The target is restriction endonuclease subunit S from Pseudomonadota, possibly a single domain of it.

Target sequence: MSSNWEFVRLGDHCSKIGSGATPKGGKNVYLESGDVALIRSQNIYNEGFKQGGLAYITNSAAEKLENVCVLAGDILLNITGDSVARVCLAPNKYLPARVNQHVAIIRPDANVFDSRFLRYYLSSPAQQNILLTIASAGATRNALTKGNIEELKVVKPMLSVQKWIADQLESLDREGANKQVISSQADSLIKIS

Starting binder sequence: MTAKEKIKKIAKKVKEIFEGPLETYKELGVSPEQVRELFEYLDGPRAEIMLEIFEILEKEEKK

A model of the two together, with the target as the first chain:
Amino acid sequence: MSSNWEFVRLGDHCSKIGSGATPKGGKNVYLESGDVALIRSQNIYNEGFKQGGLAYITNSAAEKLENVCVLAGDILLNITGDSVARVCLAPNKYLPARVNQHVAIIRPDANVFDSRFLRYYLSSPAQQNILLTIASAGATRNALTKGNIEELKVVKPMLSVQKWIADQLESLDREGANKQVISSQADSLIKIS
Amino acid sequence: MTAKEKIKKIAKKVKEIFEGPLETYKELGVSPEQVRELFEYLDGPRAEIMLEIFEILEKEEKK
Repeated sequence: MSSNWEFVRLGDHCSKIGSGATPKGGKNVYLESGDVALIRSQNIYNEGFKQGGLAYITNSAAEKLENVCVLAGDILLNITGDSVARVCLAPNKYLPARVNQHVAIIRPDANVFDSRFLRYYLSSPAQQNILLTIASAGATRNALTKGNIEELKVVKPMLSVQKWIADQLESLDREGANKQVISSQADSLIKIS
Repeated sequence: MTAKEKIKKIAKKVKEIFEGPLETYKELGVSPEQVRELFEYLDGPRAEIMLEIFEILEKEEKK
């Protein structure tokens, strides 16, 4: 028998769950560089934020999107299309930022969840399968609703344990210890042992 | 760094995670079994592969 870990409804411990919008003004509001990034689904991967193709918007367009302002500690989740369920931490280096309609902000209560821990949980193979199953059960396209995200069940150890676990996973990621690299190298070692 | 040296460094980190000092586990209020369960929720396939690598490297050190 496993330990009796507490699982909680994600929506009960977030101050924000919501997606953005497409900036109004057509091509004229997009810049090659600028003060405010617009994060889109193409920037979000389970291994982390990808800055390639990062869009920027005018300050005027950003003001109209203030309600979808990305904050440090936010988790960004793709909610539509072929990349649905991809998830990463907000990229502090590229803040201030906004998200478009294909990306949801999940803002956990920092007294309850370490956002790194929660991001590792959501990007785990088990939770990715759950998210993709929920998304495929929707209408004509893969999509996750606010309600779908709120109803996710998340394991909730003490905050100190969450921080310690997240530190260990980050350390492994820094060593390049992703699953595919490890599996390839393990096969080579097993064959010669 | 060779591929073998890189694997050894990674395996050492995994060993530190799963067989880390009992003082750390005591301060956190968790058992080794609880730590393993949490890693399974977050990253089960990676944890399983890294433990296998650790066992291989332990056998090599004894040769």

The structures and effects described here are plausible but unverified predictions, computed rather than measured.

The first variant applies L38P and I49V to the starting binder, the initial working design. Leu38 in helix 2 lies against target Trp5, Val155, Pro157 and Ile165, and Ile49 in helix 3 against target Lys179, Ile182 and Ser183. If both changes are engineered into this binder, the target is predicted to find it a far looser partner. No reliable bound arrangement emerges, probably because proline disrupts helix 2, although I49V may contribute.

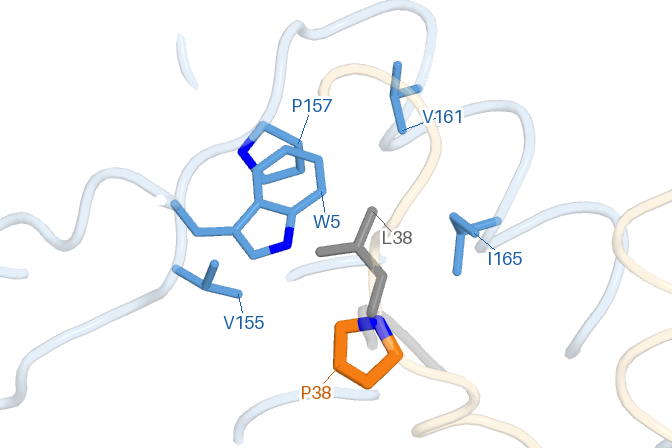
L38P overlaid on the earlier pose, with the old side chain gray, the new one orange, and target Trp5, Val155, Pro157 and Ile165 blue. In every panel, a dashed line is a polar contact in that particular model; only those that persist from model to model count as bonds in the text.

L28F alters a helix 1 leucine that touches target Ser160, Val161 and Trp164, while D43E lengthens a loop residue beside target Leu169. In silico, the pair should sharply lower affinity. Glu43 still meets Leu169, but Phe28 loses Ser160, and binder Val30 and Val35 part from target Val161 and Trp164. The ring may crowd this patch.

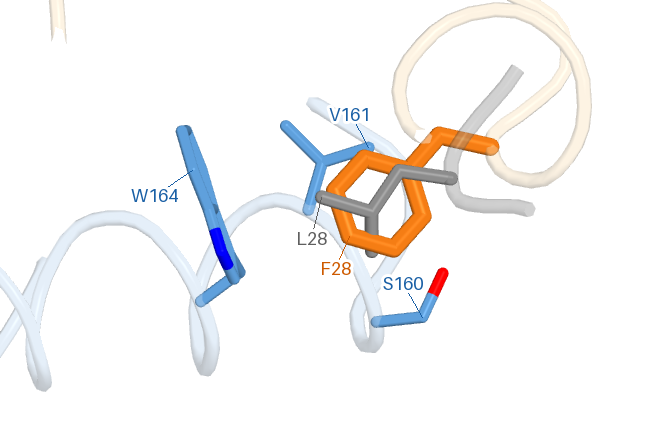
L28F beside target Ser160, Val161 and Trp164.

I7A and I10F both fall in helix 1, where Ile7 contacts target Gln185 and Leu189, and Ile10 contacts target Ala177. By the model's reckoning, this variant is a stronger binder than the working design, which it replaces. Ala7 rests against target Ser188 and Leu189 and forms a backbone hydrogen bond with Gln185, while Phe10 covers target Ile182 and Gln185. Binder Ala11 and Ile53 also reach Leu189. Redistributing bulk may seat the helix better, but neither change is tested alone.

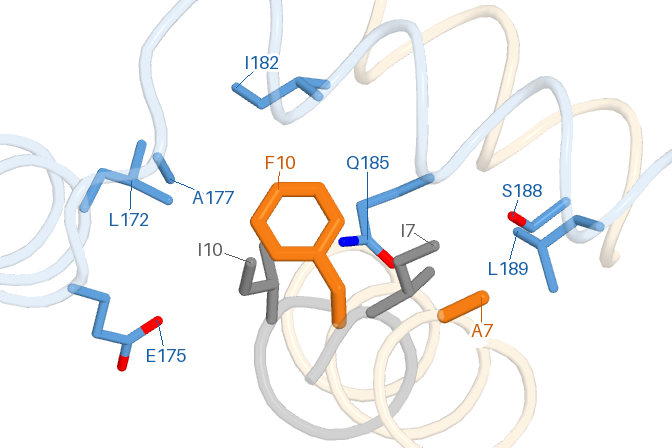
I7A and I10F near target Ala177, Ile182, Gln185, Ser188 and Leu189.

A7N replaces the new alanine beside target Gln185, Ser188 and Leu189. With it, Y41F removes the hydroxyl from helix 2 Tyr41, which touches target Phe7 and Val155 and has a backbone hydrogen bond with Ser124. With these changes, the target is expected to find the binder a looser partner. Asn7 hydrogen-bonds to Gln185 but gives up the alanine's packing, and Phe41 adds target Trp5 but lacks the Ser124 bond. Either loss could be responsible.

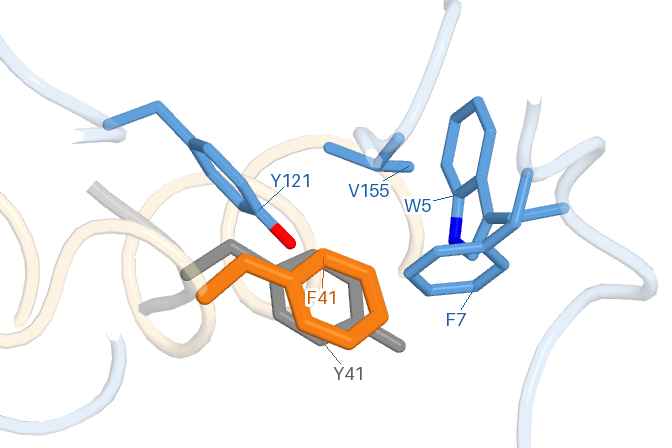
Y41F among target Trp5, Phe7, Tyr121 and Val155.

Y41F, beside target Phe7 and Val155, is next paired with R46Y in helix 3. Arg46 forms a salt bridge with target Asp173, bonds to the Ala177 backbone and touches Leu172, Asn178 and Ile182. In silico, these changes should lower affinity. Phe41 again lacks the bond to target Ser124, and Tyr46 offers Asp173 a neutral hydrogen bond, perhaps a poor substitute for arginine's wider network.

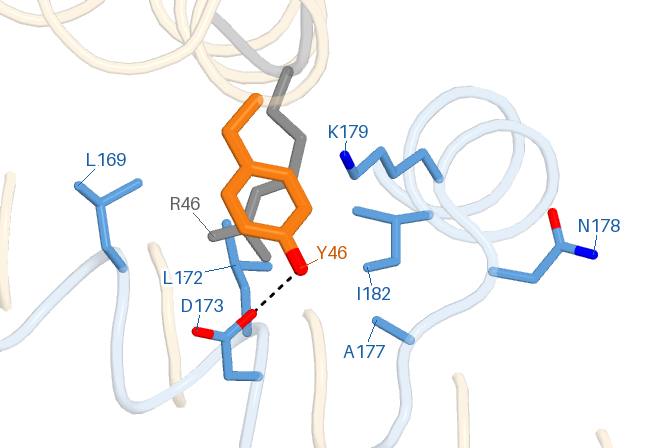
R46Y near target Leu172, Asp173, Ala177 and Lys179.

I17L changes a helix 1 residue that only grazes target Trp164 and Gln168. E37D shortens a helix 2 glutamate hydrogen-bonded to target Ser3 and Trp5. The model rates this variant a weaker binder than the working design. Leu17 settles against Gln168, while Asp37 keeps the Ser3 bonds but loses the one to Trp5. The carboxylate's shorter reach may account for part of the decline.

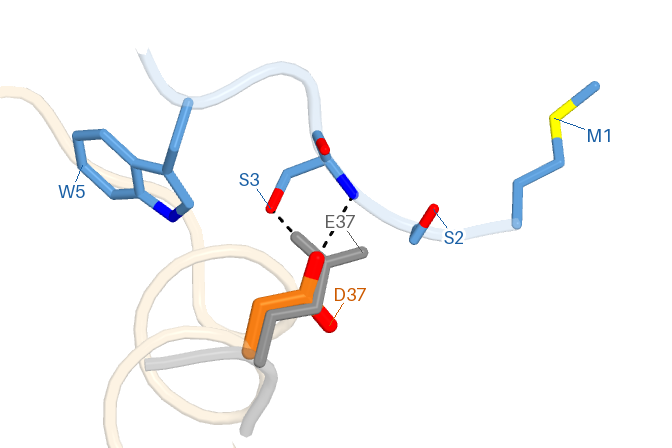
E37D beside target Met1, Ser2, Ser3 and Trp5.

E37A removes that same carboxylate from beside target Ser3 and Trp5, and F39L replaces a helix 2 ring spanning target Trp164, Ile165, Gln168 and Leu169. If both are introduced, the target is predicted to find the binder a much looser partner. Ala37 makes only glancing contact, and Leu39 retains just Ile165. Lost hydrogen bonds and reduced hydrophobic burial probably compound each other.

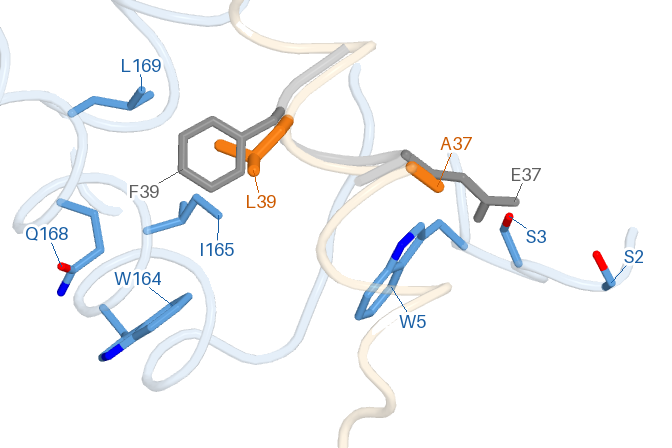
E37A and F39L with target Ser3, Trp5, Trp164, Ile165, Gln168 and Leu169.

L28F returns at the patch formed by target Ser160, Val161 and Trp164, now with M50F in helix 3, where Met50 touches target Leu172 and Ile182. In silico, the two should greatly lower affinity. Both rings keep their predecessors' partners, but binder Thr24 loses Trp164 and Val30 loses Val161. Both Phe28 variants thus disturb neighbouring contacts, suggesting limited room there, though Phe50 may share the blame.

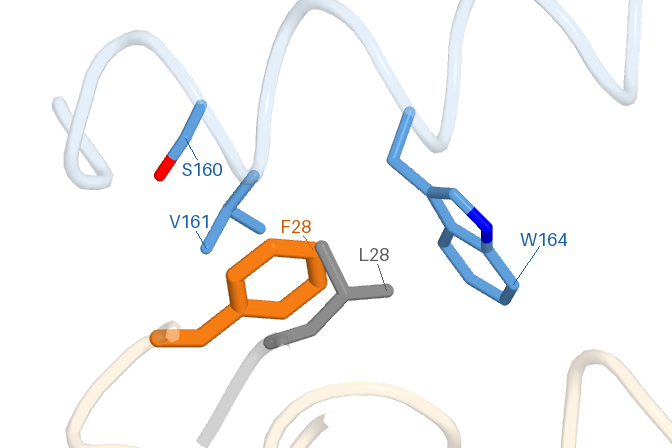
L28F with target Ser160, Val161 and Trp164.

V30I enlarges a loop valine that rests on target Val161, and L38M replaces the leucine against target Trp5, Val155, Pro157 and Ile165. By the model's reckoning, this variant is a stronger binder, and both changes join the working design. Ile30 stays on Val161, while Met38 exchanges Pro157 for target Phe117. Flexible, unbranched methionine may fit this hydrophobic pocket better, though Ile30 could also help. The gain comes despite lost hydrogen bonds from binder Lys13 and Tyr41 to target Ser171 and Ser124.

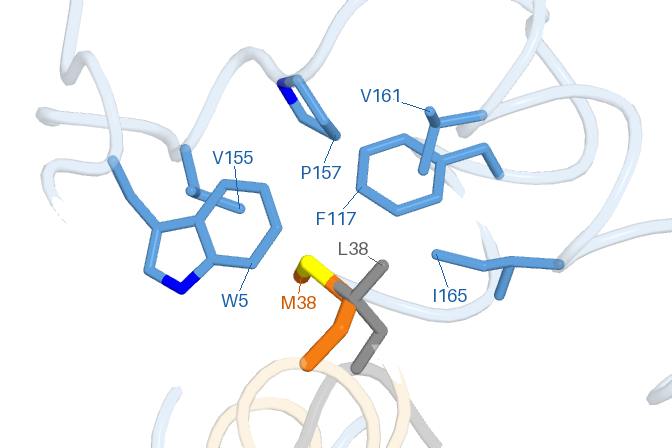
L38M among target Trp5, Phe117, Val155, Pro157 and Ile165.

M38L reverts the methionine lying against target Trp5, Phe117, Val155 and Ile165, while I56N alters a helix 3 residue now without lasting target contact. With both engineered in, the target is expected to find the binder a far looser partner. Leu38 trades Phe117 back for Pro157, and Asn56 merely brushes target Ile190. This fits a preference for methionine, but asparagine, a poor helix former, may also unsettle helix 3.

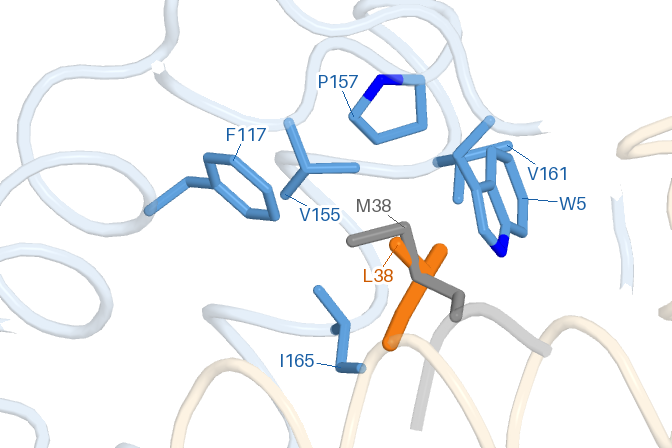
M38L among target Trp5, Phe117, Val155, Pro157 and Ile165.

T24I changes a helix 1 threonine touching target Trp164, and L42G removes a helix 2 side chain nestled against target Phe117, Tyr121 and Leu169. In silico, this combination should lower affinity steeply. The model cannot place the variant on the target with confidence. Glycine probably leaves a hydrophobic cavity and loosens the helix, although its effect is not separated from that of T24I.

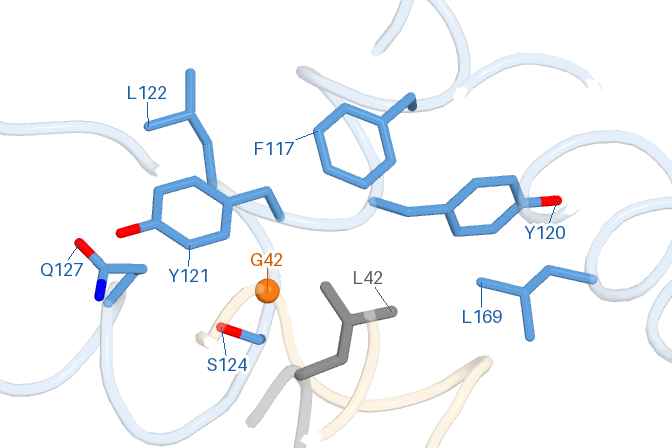
L42G overlaid on the earlier pose, near target Phe117, Tyr120, Tyr121 and Leu169.

F18T affects a helix 1 ring with no consistent target partner, while R46K replaces the arginine that touches target Leu172 and pairs with Asp173. The model judges this variant a much weaker binder than the working design. Lys46 leaves Leu172 but preserves the salt bridge, and Thr18 gains no partner, so the contacts explain little. Phe18 may support the binder's own fold.

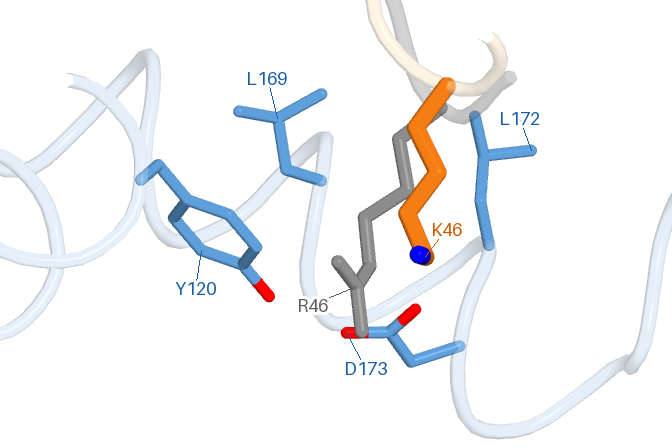
R46K near target Tyr120, Leu169, Leu172 and Asp173, with the old binder overlaid on the new pose.

R46A truncates the same arginine beside target Leu172 and Asp173, and I56N again changes an isoleucine without a regular target partner. If these are built in, the target is predicted to find the binder a looser partner. Ala46 only skims the surface, and Asn56 makes no lasting contact. The missing salt bridge is a plausible cause. The drop is smaller than for R46K with F18T, which further implicates Phe18 in that variant.

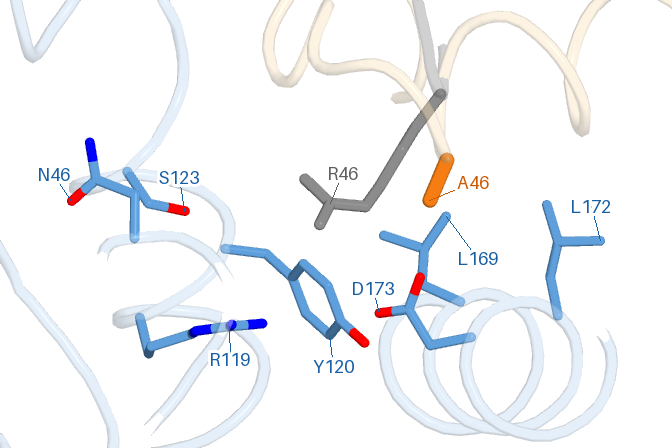
R46A near target Tyr120, Leu169, Leu172 and Asp173.

T24V in helix 1 and V35L in helix 2 change two residues that both lean on target Trp164. In silico, they should lower affinity by a wide margin. Both new side chains still touch the tryptophan, but the binder shifts, pulling its Tyr25 off Trp164 and its Tyr41 off target Tyr121. The fit around Trp164 may be too close for a larger residue at 35, or may depend on threonine's hydroxyl.

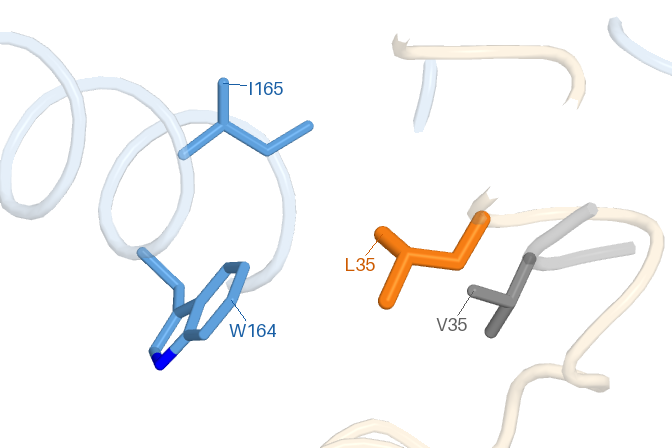
V35L beside target Trp164 and Ile165.

F18L and T24I revisit helix 1, where Phe18 has no persistent target contact and Thr24 meets target Trp164. By the model's reckoning, this variant is a far weaker binder than the working design. Leu18 remains unengaged, and Ile24 scarcely reaches Trp164. Every variant with a hydrophobic replacement for Thr24 has fared badly, suggesting that threonine suits this spot, though losing the Phe18 ring could again affect the fold.

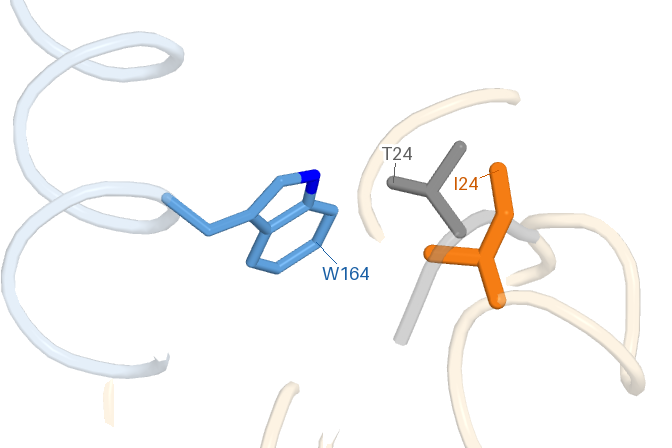
T24I beside target Trp164.

K13E reverses a charge and L22Y adds an aromatic ring, at two helix 1 positions lacking stable target contacts in the working design. With both in place, the target is expected to find the binder a much looser partner. Neither new residue engages the target, yet the binder moves, its Met50 leaving target Leu172 and its Phe54 meeting target Trp164. The cause is probably indirect, perhaps altered electrostatics or helix packing.

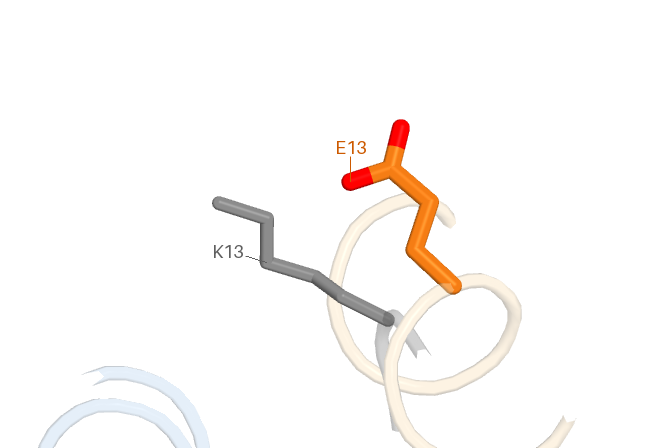
K13E, with the old binder overlaid on the new pose and no target residue near enough to draw.

I17N and L28K put polar side chains into helix 1. Ile17 has no regular target partner, whereas Leu28 covers target Ser160, Val161 and Trp164. In silico, the changes should markedly lower affinity. The binder repositions, and Asn17 gains hydrogen bonds with target Ser171 and Glu175, but Lys28 keeps only Trp164. A charge probably suits this largely hydrophobic patch poorly, and the new bonds do not appear to compensate.

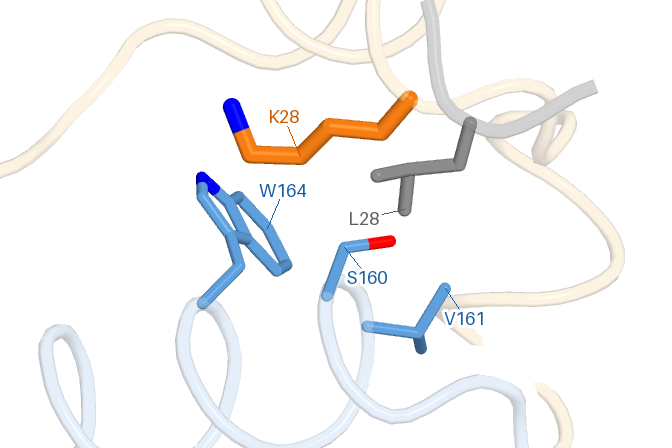
L28K beside target Ser160, Val161 and Trp164.

L22F enlarges a helix 1 leucine without sustained target contact, and M50I replaces the helix 3 methionine resting on target Leu172. The model makes this variant a far weaker binder than the working design. Phe22 finds no target partner, and Ile50 touches target Ile182 instead of Leu172. Branched isoleucine may lack methionine's reach, or a ring at position 22 may strain the fold, as it may with L22Y.

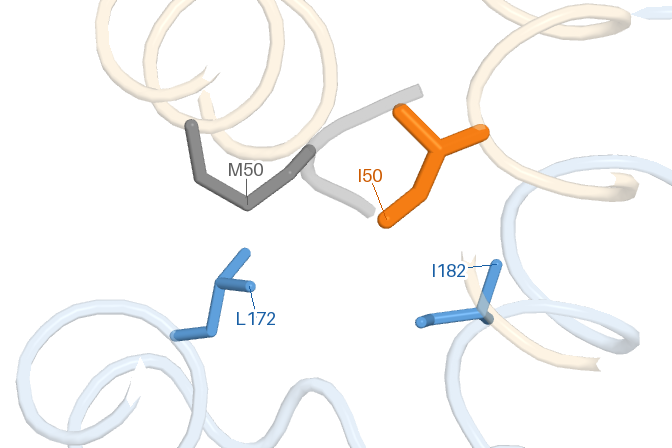
M50I near target Leu172 and Ile182, with the old binder overlaid on the new pose.

The best design overall carries I7A, I10F, V30I and L38M. It is predicted to bind far more strongly than the starting binder, through a confidently modelled interface.

Final binder sequence: MTAKEKAKKFAKKVKEIFEGPLETYKELGISPEQVREMFEYLDGPRAEIMLEIFEILEKEEKK

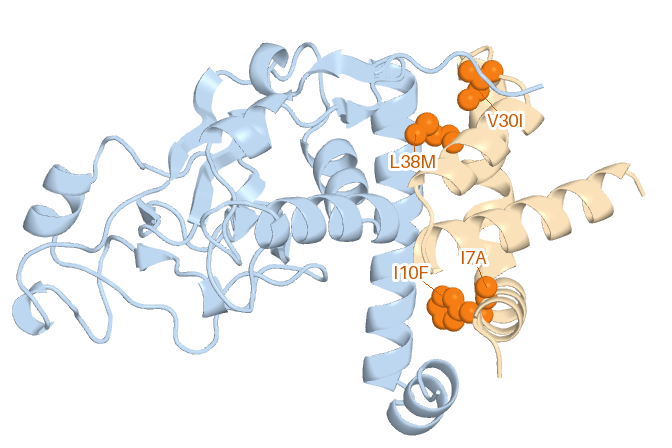
The final complex, with the target pale blue, the binder pale orange and the side chains that differ from the start as orange spheres.

The predictions favor a binder that covers this target's hydrophobic surface with closely sized side chains. Helix 2 supplies the centre: flexible Met38 against target Trp5, Phe117, Val155 and Ile165, aromatic Phe39 across target Trp164, Ile165 and Leu169, and Tyr41 and Leu42 on target Tyr121. Binder Thr24, Tyr25, Leu28 and Val35 surround target Trp164, with aliphatic Ile30 on neighbouring target Val161.

At the edges, the model prefers long side chains: binder Glu37 to hydrogen-bond with target Ser3, Arg46 to pair with target Asp173, and Met50 to reach target Leu172. It also favors a small residue at binder position 7 together with an aromatic one at 10, although neither is among the final design's confident contacts.

The predictions argue against proline or glycine in helix 2, a ring or charge at binder position 28, and shorter side chains at 37, 39 or 46. They also discourage replacing binder Thr24, or Phe18, Leu22 and Ile56, which may matter even without steady target contact. Because all changes come in pairs, each single-position preference remains an inference.